A nanobody against a bacterial anti-anti-sigma factor

The surface covered by the nanobody was a helical face of an anti-anti-sigma factor from Novispirillum itersonii. It offered hydrophobic side chains and small serines, bordered by positive charges.

The target sequence was: MDYTVTSSGDTRTASLKGRLTFQEQRLFRTLIEDMFSEAAARYVIDLKQVEYIDSSGLGMLLIARKRAQQAKAVIALTNVPANARETFTTARFEDLFEISG

The starting nanobody, numbered sequentially rather than by an antibody scheme, was: QVQLVESGGGLVQAGDSLRVSCAGSGFTSDIYIMGWFRQAPGKEREFVASILLDILTHYADSVRGRFTISRDNAESMMYLQMNSLKPEDTAVYYCAAGDGYDPRYMGLSEILYWGQGTQVTVSS

Modelled complex:
Amino acid sequence: MDYTVTSSGDTRTASLKGRLTFQEQRLFRTLIEDMFSEAAARYVIDLKQVEYIDSSGLGMLLIARKRAQQAKAVIALTNVPANARETFTTARFEDLFEISG
Amino acid sequence: QVQLVESGGGLVQAGDSLRVSCAGSGFTSDIYIMGWFRQAPGKEREFVASILLDILTHYADSVRGRFTISRDNAESMMYLQMNSLKPEDTAVYYCAAGDGYDPRYMGLSEILYWGQGTQVTVSS
């Protein structure tokens, strides 16, 4: 997994690439530190270049949500890959995140 | 120092319900996952249920549909509601915590902290 974090206005966006699985937990902790190192009103996780998300990947996204809640900020997911949409629906992620794209 | 303290165990009859609780303290920011294990006399400690934050749960097949794990919003208290109890559920129930992100991968080797256990006895 690779990532970049950018800011534009009051929004910080983490653009992820590759896989979100059990083996990426350590790098994801680093991503969270980077993403929340600056205050923002809105945090976005862009999944456009994510090839695969398993149940560990869902957990990672929920940890990001917890951090956004602590910062009293909005958390959003964009470009959710087609192969993850059923899993996200079963976990009711649309109730937990703003979802677009 | 993380500490886990269980309570609520006891003696009940088959078919009864019981709720056990786990009070956690000293958590670092890296402890997101908690769960329940149990150990019957003469048997190995086995997974019962796990929860990530207060959201994602996973259950052993033997308890699915009868037991419900939950956690408060502050994540300092965890509960196991046990309904339709059977004599086979008799065990010491242990609270457990780890640093993973996936309740489905909470095995014995992944546990960083254990409670002292609370006895649940189900008579027929």
């Amino acid at each position: 997994m690779d990532y970049t974090v950018t800011s534009s206005g009051d929004t910080r966006t983490a653009s992820l690439k590759g896989r979100l699985t059990f083996q990426e937990q350590r790098l994801f902790r680093t991503l969270i530190e980077d993403m929340f190192s600056e205050a923002a009103a809105r945090y976005v996780i862009d999944l456009k270049q994510v090839e695969y998300i398993d149940s560990s990947g869902l957990g990672m996204l929920l940890i990001a949500r917890k951090r956004a809640q602590q910062a009293k900020a909005v958390i959003a997911l964009t470009n959710v890959p087609a192969n993850a949409r059923e899993t996200f629906t079963t976990a009711r992620f649309e109730d937990l995140f703003e979802i677009s794209g | 120092q993380v500490q886990l303290v269980e309570s609520g165990g006891g003696l009940v009859q088959a078919g009864d319900s019981l709720r056990v609780s786990c009070a956690g303290s000293g958590f670092t920011s890296d402890i997101y996952i908690m769960g329940w294990f149990r150990q019957a006399p003469g048997k190995e400690r086995e997974f019962v249920a796990s929860i990530l934050l207060d959201i994602l749960t996973h259950y052993a097949d033997s308890v699915r549909g009868r037991f419900t794990i939950s956690r408060d919003n502050a994540e300092s208290m965890m509960y196991l509601q046990m309904n339709s109890l059977k004599p086979e559920d008799t065990a010491v129930y242990y609270c457990a915590a780890g640093d993973g992100y996936d309740p489905r991968y909470m095995g014995l080797s992944e546990i960083l902290y254990w409670g002292q256990g609370t006895q649940v006895t189900v008579s027929s």

Every structure and every effect on binding described here came from computation, and none was measured. Each mutant was made from the best design so far, the parent, and compared with it. Edits always refer to the binder.

The first mutant, Y101D/D102T in CDR3, was predicted to bind far more weakly. Y101 had rested against the target's Q25, F28, R29, M60 and I63, while D102 hydrogen-bonded to the target's S55 and S56. In the mutant's different pose, aspartate 101 lay near the target's like-charged D54, and threonine 102 only grazed S55. Lost packing, lost bonds and repulsion may all have contributed.

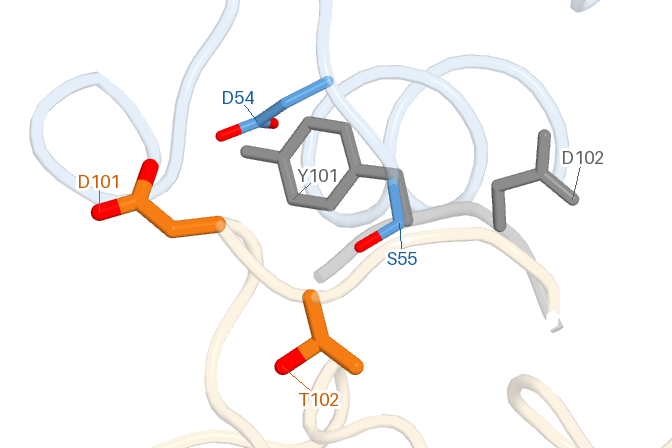
Y101D/D102T near target D54 and S55, with the old binder laid onto the new pose; in close-ups, old side chains are gray, new ones orange and target residues blue. These views use one predicted model apiece and draw its polar contacts as dashes; the text follows the consensus of the predictions, so the two can differ.

With D54N/Y101F, computed binding went down sharply. The binder's position 54, in CDR2, had no stable contact with either side chain. Phenylalanine 101 lacked only tyrosine's hydroxyl, yet the pose shifted, its backbone hydrogen bond to the target's Q25 disappeared, and the ring merely brushed Q25 and G59. An aromatic ring alone evidently did not secure the fit.

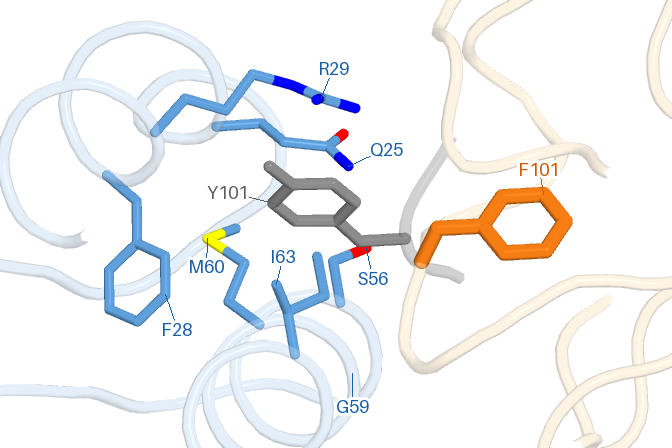
Y101F with target Q25, F28, R29, M60 and I63.

L52G/Y105F was computed to be strongly unfavorable. L52, in CDR2, had covered the target's G59, and Y105, in CDR3, had leaned on the target's F22. A glycine on a helix leaves room for a partner's side chain, so removing the leucine may have left a gap. The mutant could not be placed reliably, which left that idea untested.

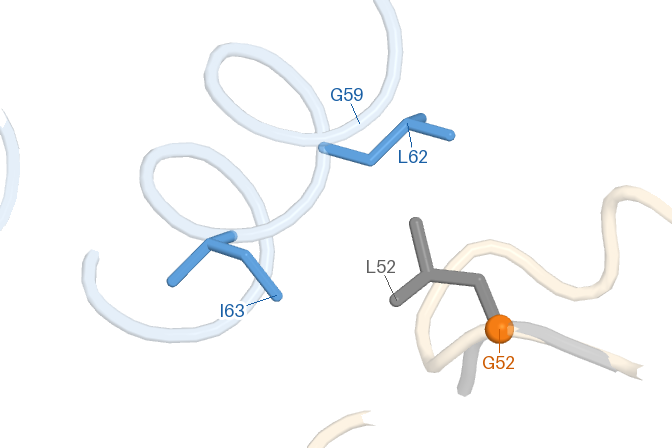
L52G laid onto the parent's pose, by target G59, L62 and I63.

For L56F/Y101F/D102S, predicted affinity fell steeply. L56, in CDR2, had nestled against the target's L58 and L62. This mutant enlarged it while trimming both CDR3 residues that held Q25 and the target's serines. No dependable pose emerged to separate the effects.

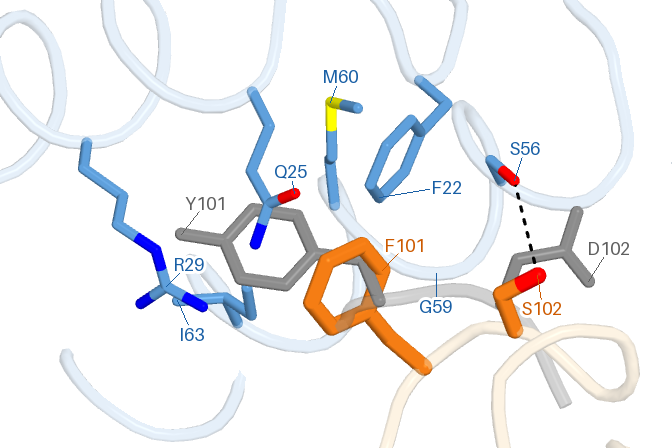
Y101F/D102S with target Q25, R29, S56 and M60.

Y32F/L52F/G100R was predicted to impair binding severely. Y32, in CDR1, had touched the target's I63, L52 had covered G59, and G100, in CDR3, had just reached Q25. Larger side chains at 52 and 100 might have crowded the interface, but the binder's placement was too uncertain to tell.

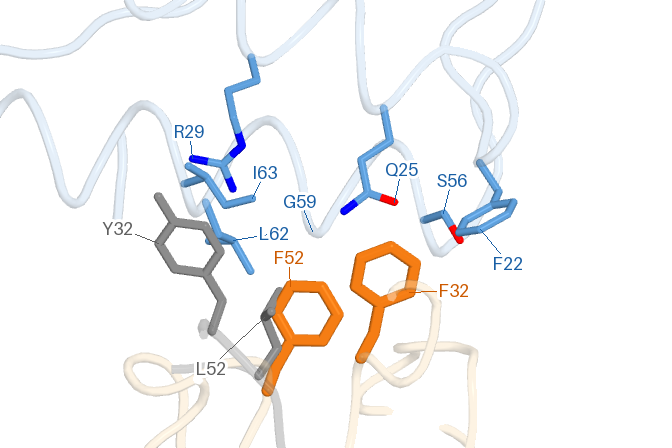
L52F/Y32F with target G59, L62 and I63.

Next came S29D/Y32N, both in CDR1, and computed binding went up. S29 had made no lasting contact, whereas D29 hydrogen-bonded through its backbone to the target's K66. N32 kept the tyrosine's contact with I63 and also bonded to K66, which gave up its salt bridge to the binder's framework E75. Short, polar side chains seemed to suit this lysine at the edge of the hydrophobic patch. This mutant became the parent.

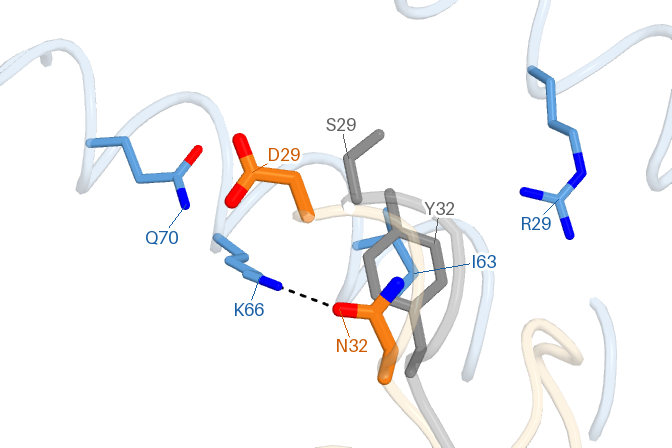
Y32N/S29D with target I63, K66 and Q70.

D99E/Y101E/D102L, all in CDR3, was predicted to bind much more weakly. In the new parent, D99 formed a salt bridge with the target's R29. The edits lengthened that acid, put a charge where Y101 met hydrophobic residues, and left position 102 without a side chain able to bond to the serines. Any of these could have mattered, and no pose was trustworthy.

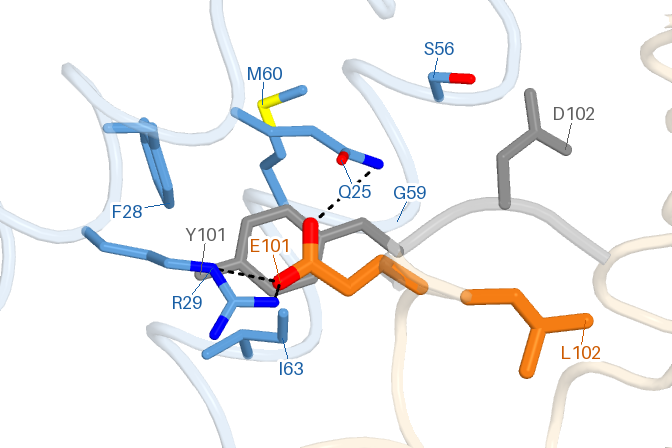
Y101E/D102L with target F28, R29, S56 and M60.

Predicted affinity also fell a long way with D102E/R104H. Glutamate preserved the aspartate's hydrogen bonds to the target's S55 and S56, but histidine 104 scarcely reached S55, to which the arginine had bonded. Nearby, the binder's Y101 lost its bond to Q25 and its contact with G59. Perhaps the longer acid kept its partners only by displacing CDR3.

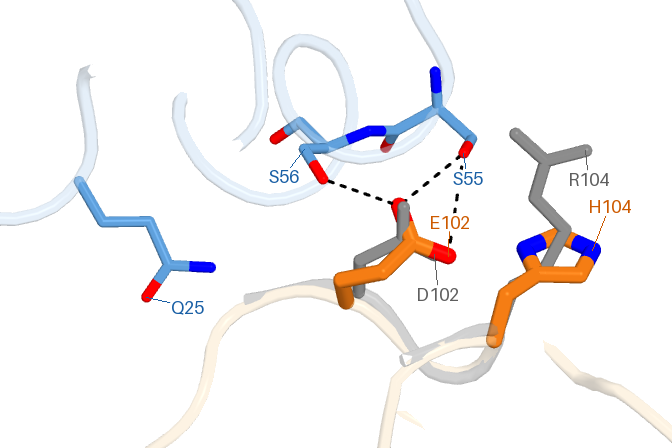
D102E/R104H with target Q25, S55 and S56.

N32D/L53Y was computed to be highly unfavorable. Locally it looked attractive: D32 turned the hydrogen bond to the target's K66 into a salt bridge, and Y53, in CDR2, added K66 to the leucine's contacts with L62 and I63. However, the binder's D99 lost its salt bridge to R29, and Y101 lost its Q25 bond and G59 contact. Gains on one side apparently came at the expense of CDR3.

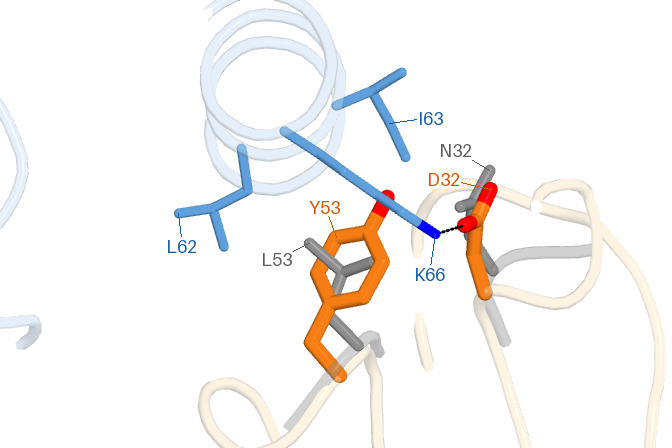
L53Y/N32D with target L62, I63 and K66.

With L52D/Y101G, computed binding dropped heavily, and the complex had no well-defined arrangement. A charge replaced the leucine over the target's G59, and the ring that spanned F28, M60 and I63 was gone. Both edits probably gave up hydrophobic burial.

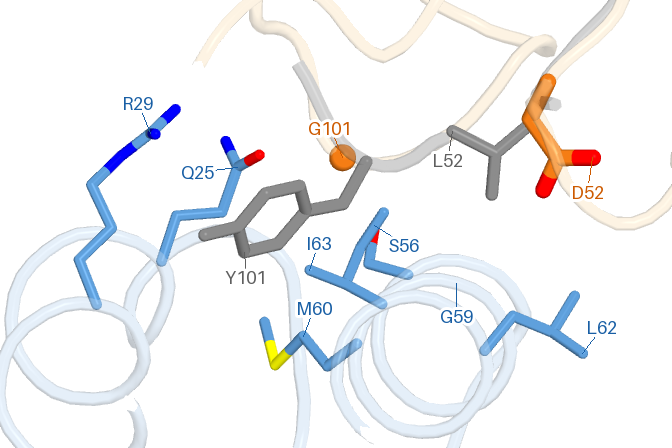
Y101G/L52D laid onto the parent's pose, by target G59, M60 and I63.

L56I/G100L/R104I was predicted to impair binding greatly. It changed the branching of the leucine against the target's L62, added bulk beside Q25 and R29, and removed the arginine that bonded to S55. Without a credible pose, the contacts could not explain the loss.

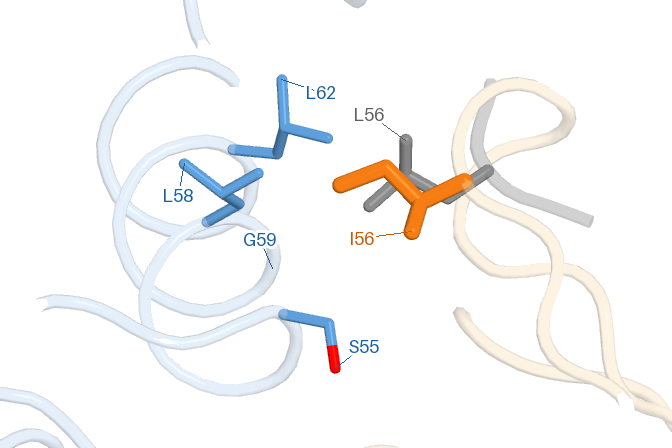
L56I with target L58, G59 and L62.

The CDR3 mutant Y101W/R104E was predicted to bind more tightly. Tryptophan kept the tyrosine's packing against the target's Q25, F28, R29, M60 and I63, though not the Q25 hydrogen bond or G59 contact. E104 rested on S55 instead of bonding to it. Elsewhere, the binder's D29 gained a salt bridge to K66 and a hydrogen bond to Q70, while D99 lost its R29 salt bridge and L53 left I63. The larger ring may have filled its site better, though neither edit was tested alone. Both were carried forward.

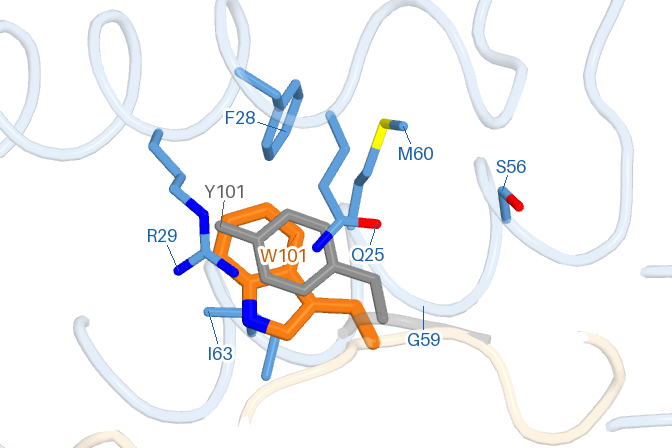
Y101W with target Q25, F28, R29, M60 and I63.

For N32Y/L52Y, predicted affinity fell markedly. Restoring tyrosine 32 kept the contact with the target's I63 but removed the hydrogen bond to K66. Y52 covered G59 and L62, as leucine had, and added a bond to the G59 backbone. The binder's L53 and P103 gained contacts too, but D29 lost its salt bridge, L56 left L58, and D102 lost its bond to the target's S56 backbone. The extra bulk plausibly unsettled these anchors.

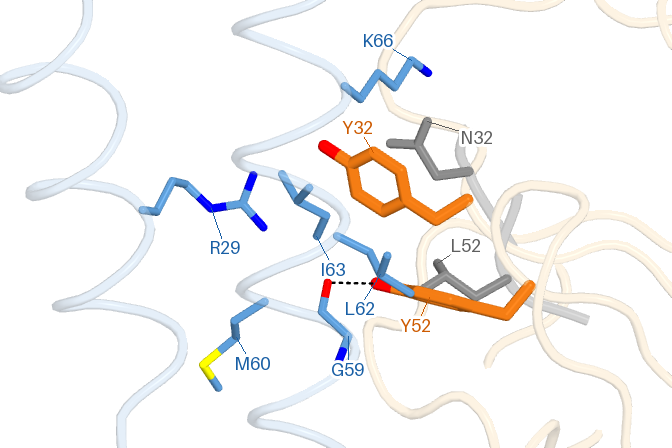
L52Y/N32Y with target G59, L62, I63 and K66.

I33L/M34F/Y105I was computed to be favorable. Positions 33 and 34, in CDR1, had no persistent target contact before or after, and I105 met the target's F22 just as the tyrosine had. The contacts therefore did not explain the gain, which might have come from a better hydrophobic fit or from altered support for the loops. This became the new parent.

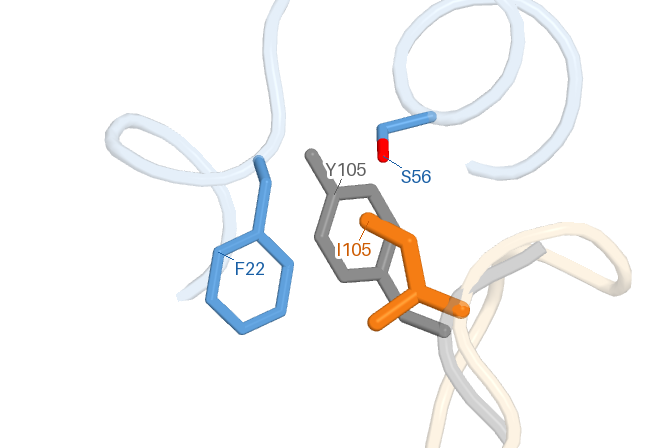
Y105I with target F22 and S56.

Computed binding went far down with L53T/D99R. The smaller, polar threonine lost the leucine's contact with the target's L62. D99 had by now only skimmed Q25 and R29, and arginine, which shares R29's charge, found no stable partner. The binder's D29 also let go of its K66 salt bridge and Q70 bond, suggesting that the disturbance reached CDR1.

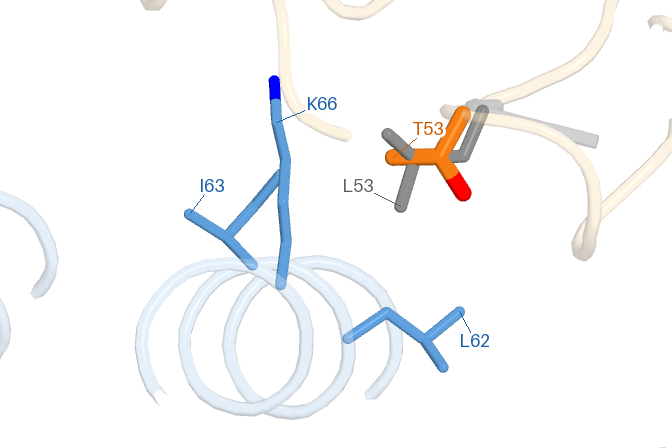
L53T with target L62, I63 and K66.

N32H/D102S was predicted to bind considerably more weakly. Histidine retained the asparagine's contact with the target's I63 and its bond to K66, and packed against that lysine as well. Serine 102 still bonded to S56 but lost S55 and the S56 backbone, while the binder's L52 slipped off L62. Losing the carboxylate, which can accept several hydrogen bonds at once, seemed the likelier cause.

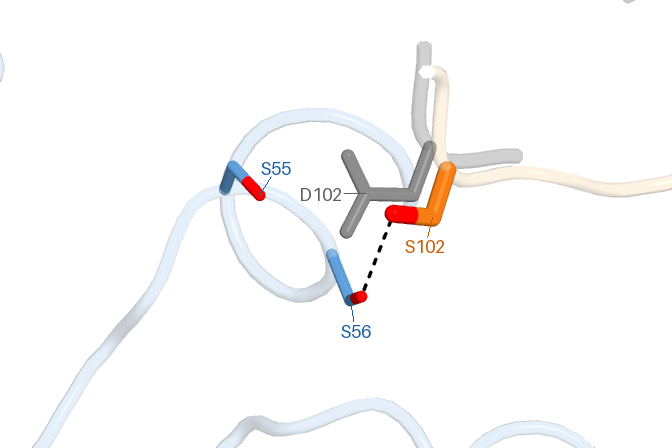
D102S with target S55 and S56.

L56P/G100A was predicted to impair binding substantially, and its pose was unresolved. L56 had lain against the target's L58 and L62, and G100 had lightly touched Q25. Proline offers less reach than leucine, and both edits restrict the backbone, so either loop could have been distorted.

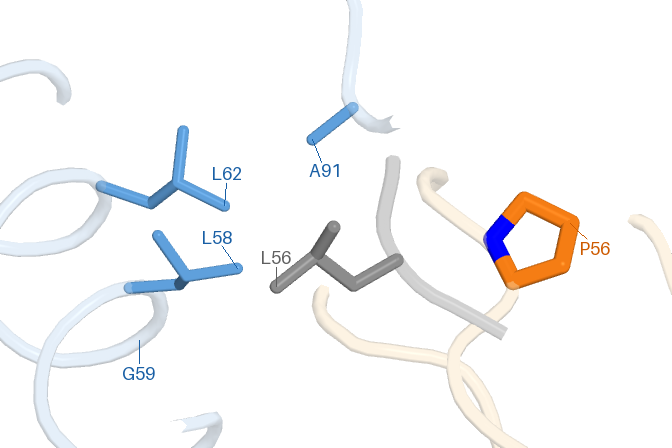
L56P laid onto the parent's pose, by target L58, G59, L62 and A91.

The best design overall thus carried S29D/Y32N/I33L/M34F/Y101W/R104E/Y105I. It had a confidently modelled interface and was predicted to bind far more tightly than the start.

Its sequence was: QVQLVESGGGLVQAGDSLRVSCAGSGFTDDINLFGWFRQAPGKEREFVASILLDILTHYADSVRGRFTISRDNAESMMYLQMNSLKPEDTAVYYCAAGDGWDPEIMGLSEILYWGQGTQVTVSS

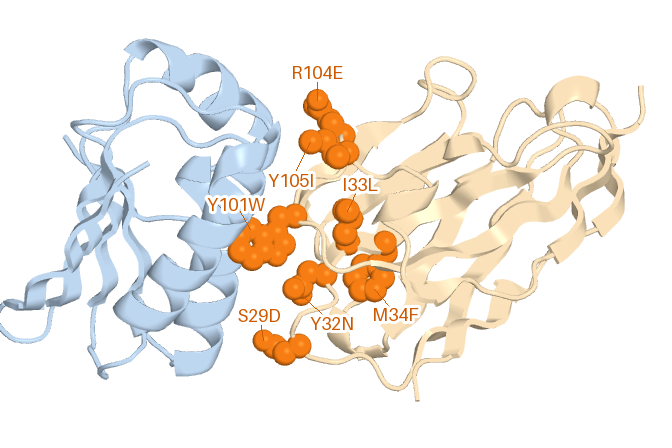
The whole final complex, with the target pale blue, the binder pale orange and side chains that differ from the start as orange spheres.

What, then, did this target want? Because edits always came in groups, the answer for any single position was an inference. In CDR3, the predictions favored a large aromatic at 101, with tryptophan spanning the target's Q25, F28, R29, M60 and I63, and aspartate at 102 bonding to S55 and S56. They accepted glutamate at 104 against S55 and isoleucine at 105 against F22.

In CDR2, they favored keeping the binder's L52, L53 and L56, alongside the untested I55, as an aliphatic cover over the target's L58, G59, L62 and L96. In CDR1, they favored aspartate at 29 and asparagine at 32, engaging K66, with the aspartate also reaching Q70.

The choices to avoid, by these predictions, were acids, glycine or phenylalanine at 101, departures from aspartate at 102 or glycine at 100, and changes to the size, shape or polarity of the CDR2 leucines. An added salt bridge or hydrogen bond was not enough to raise computed binding when the other loops lost their hold.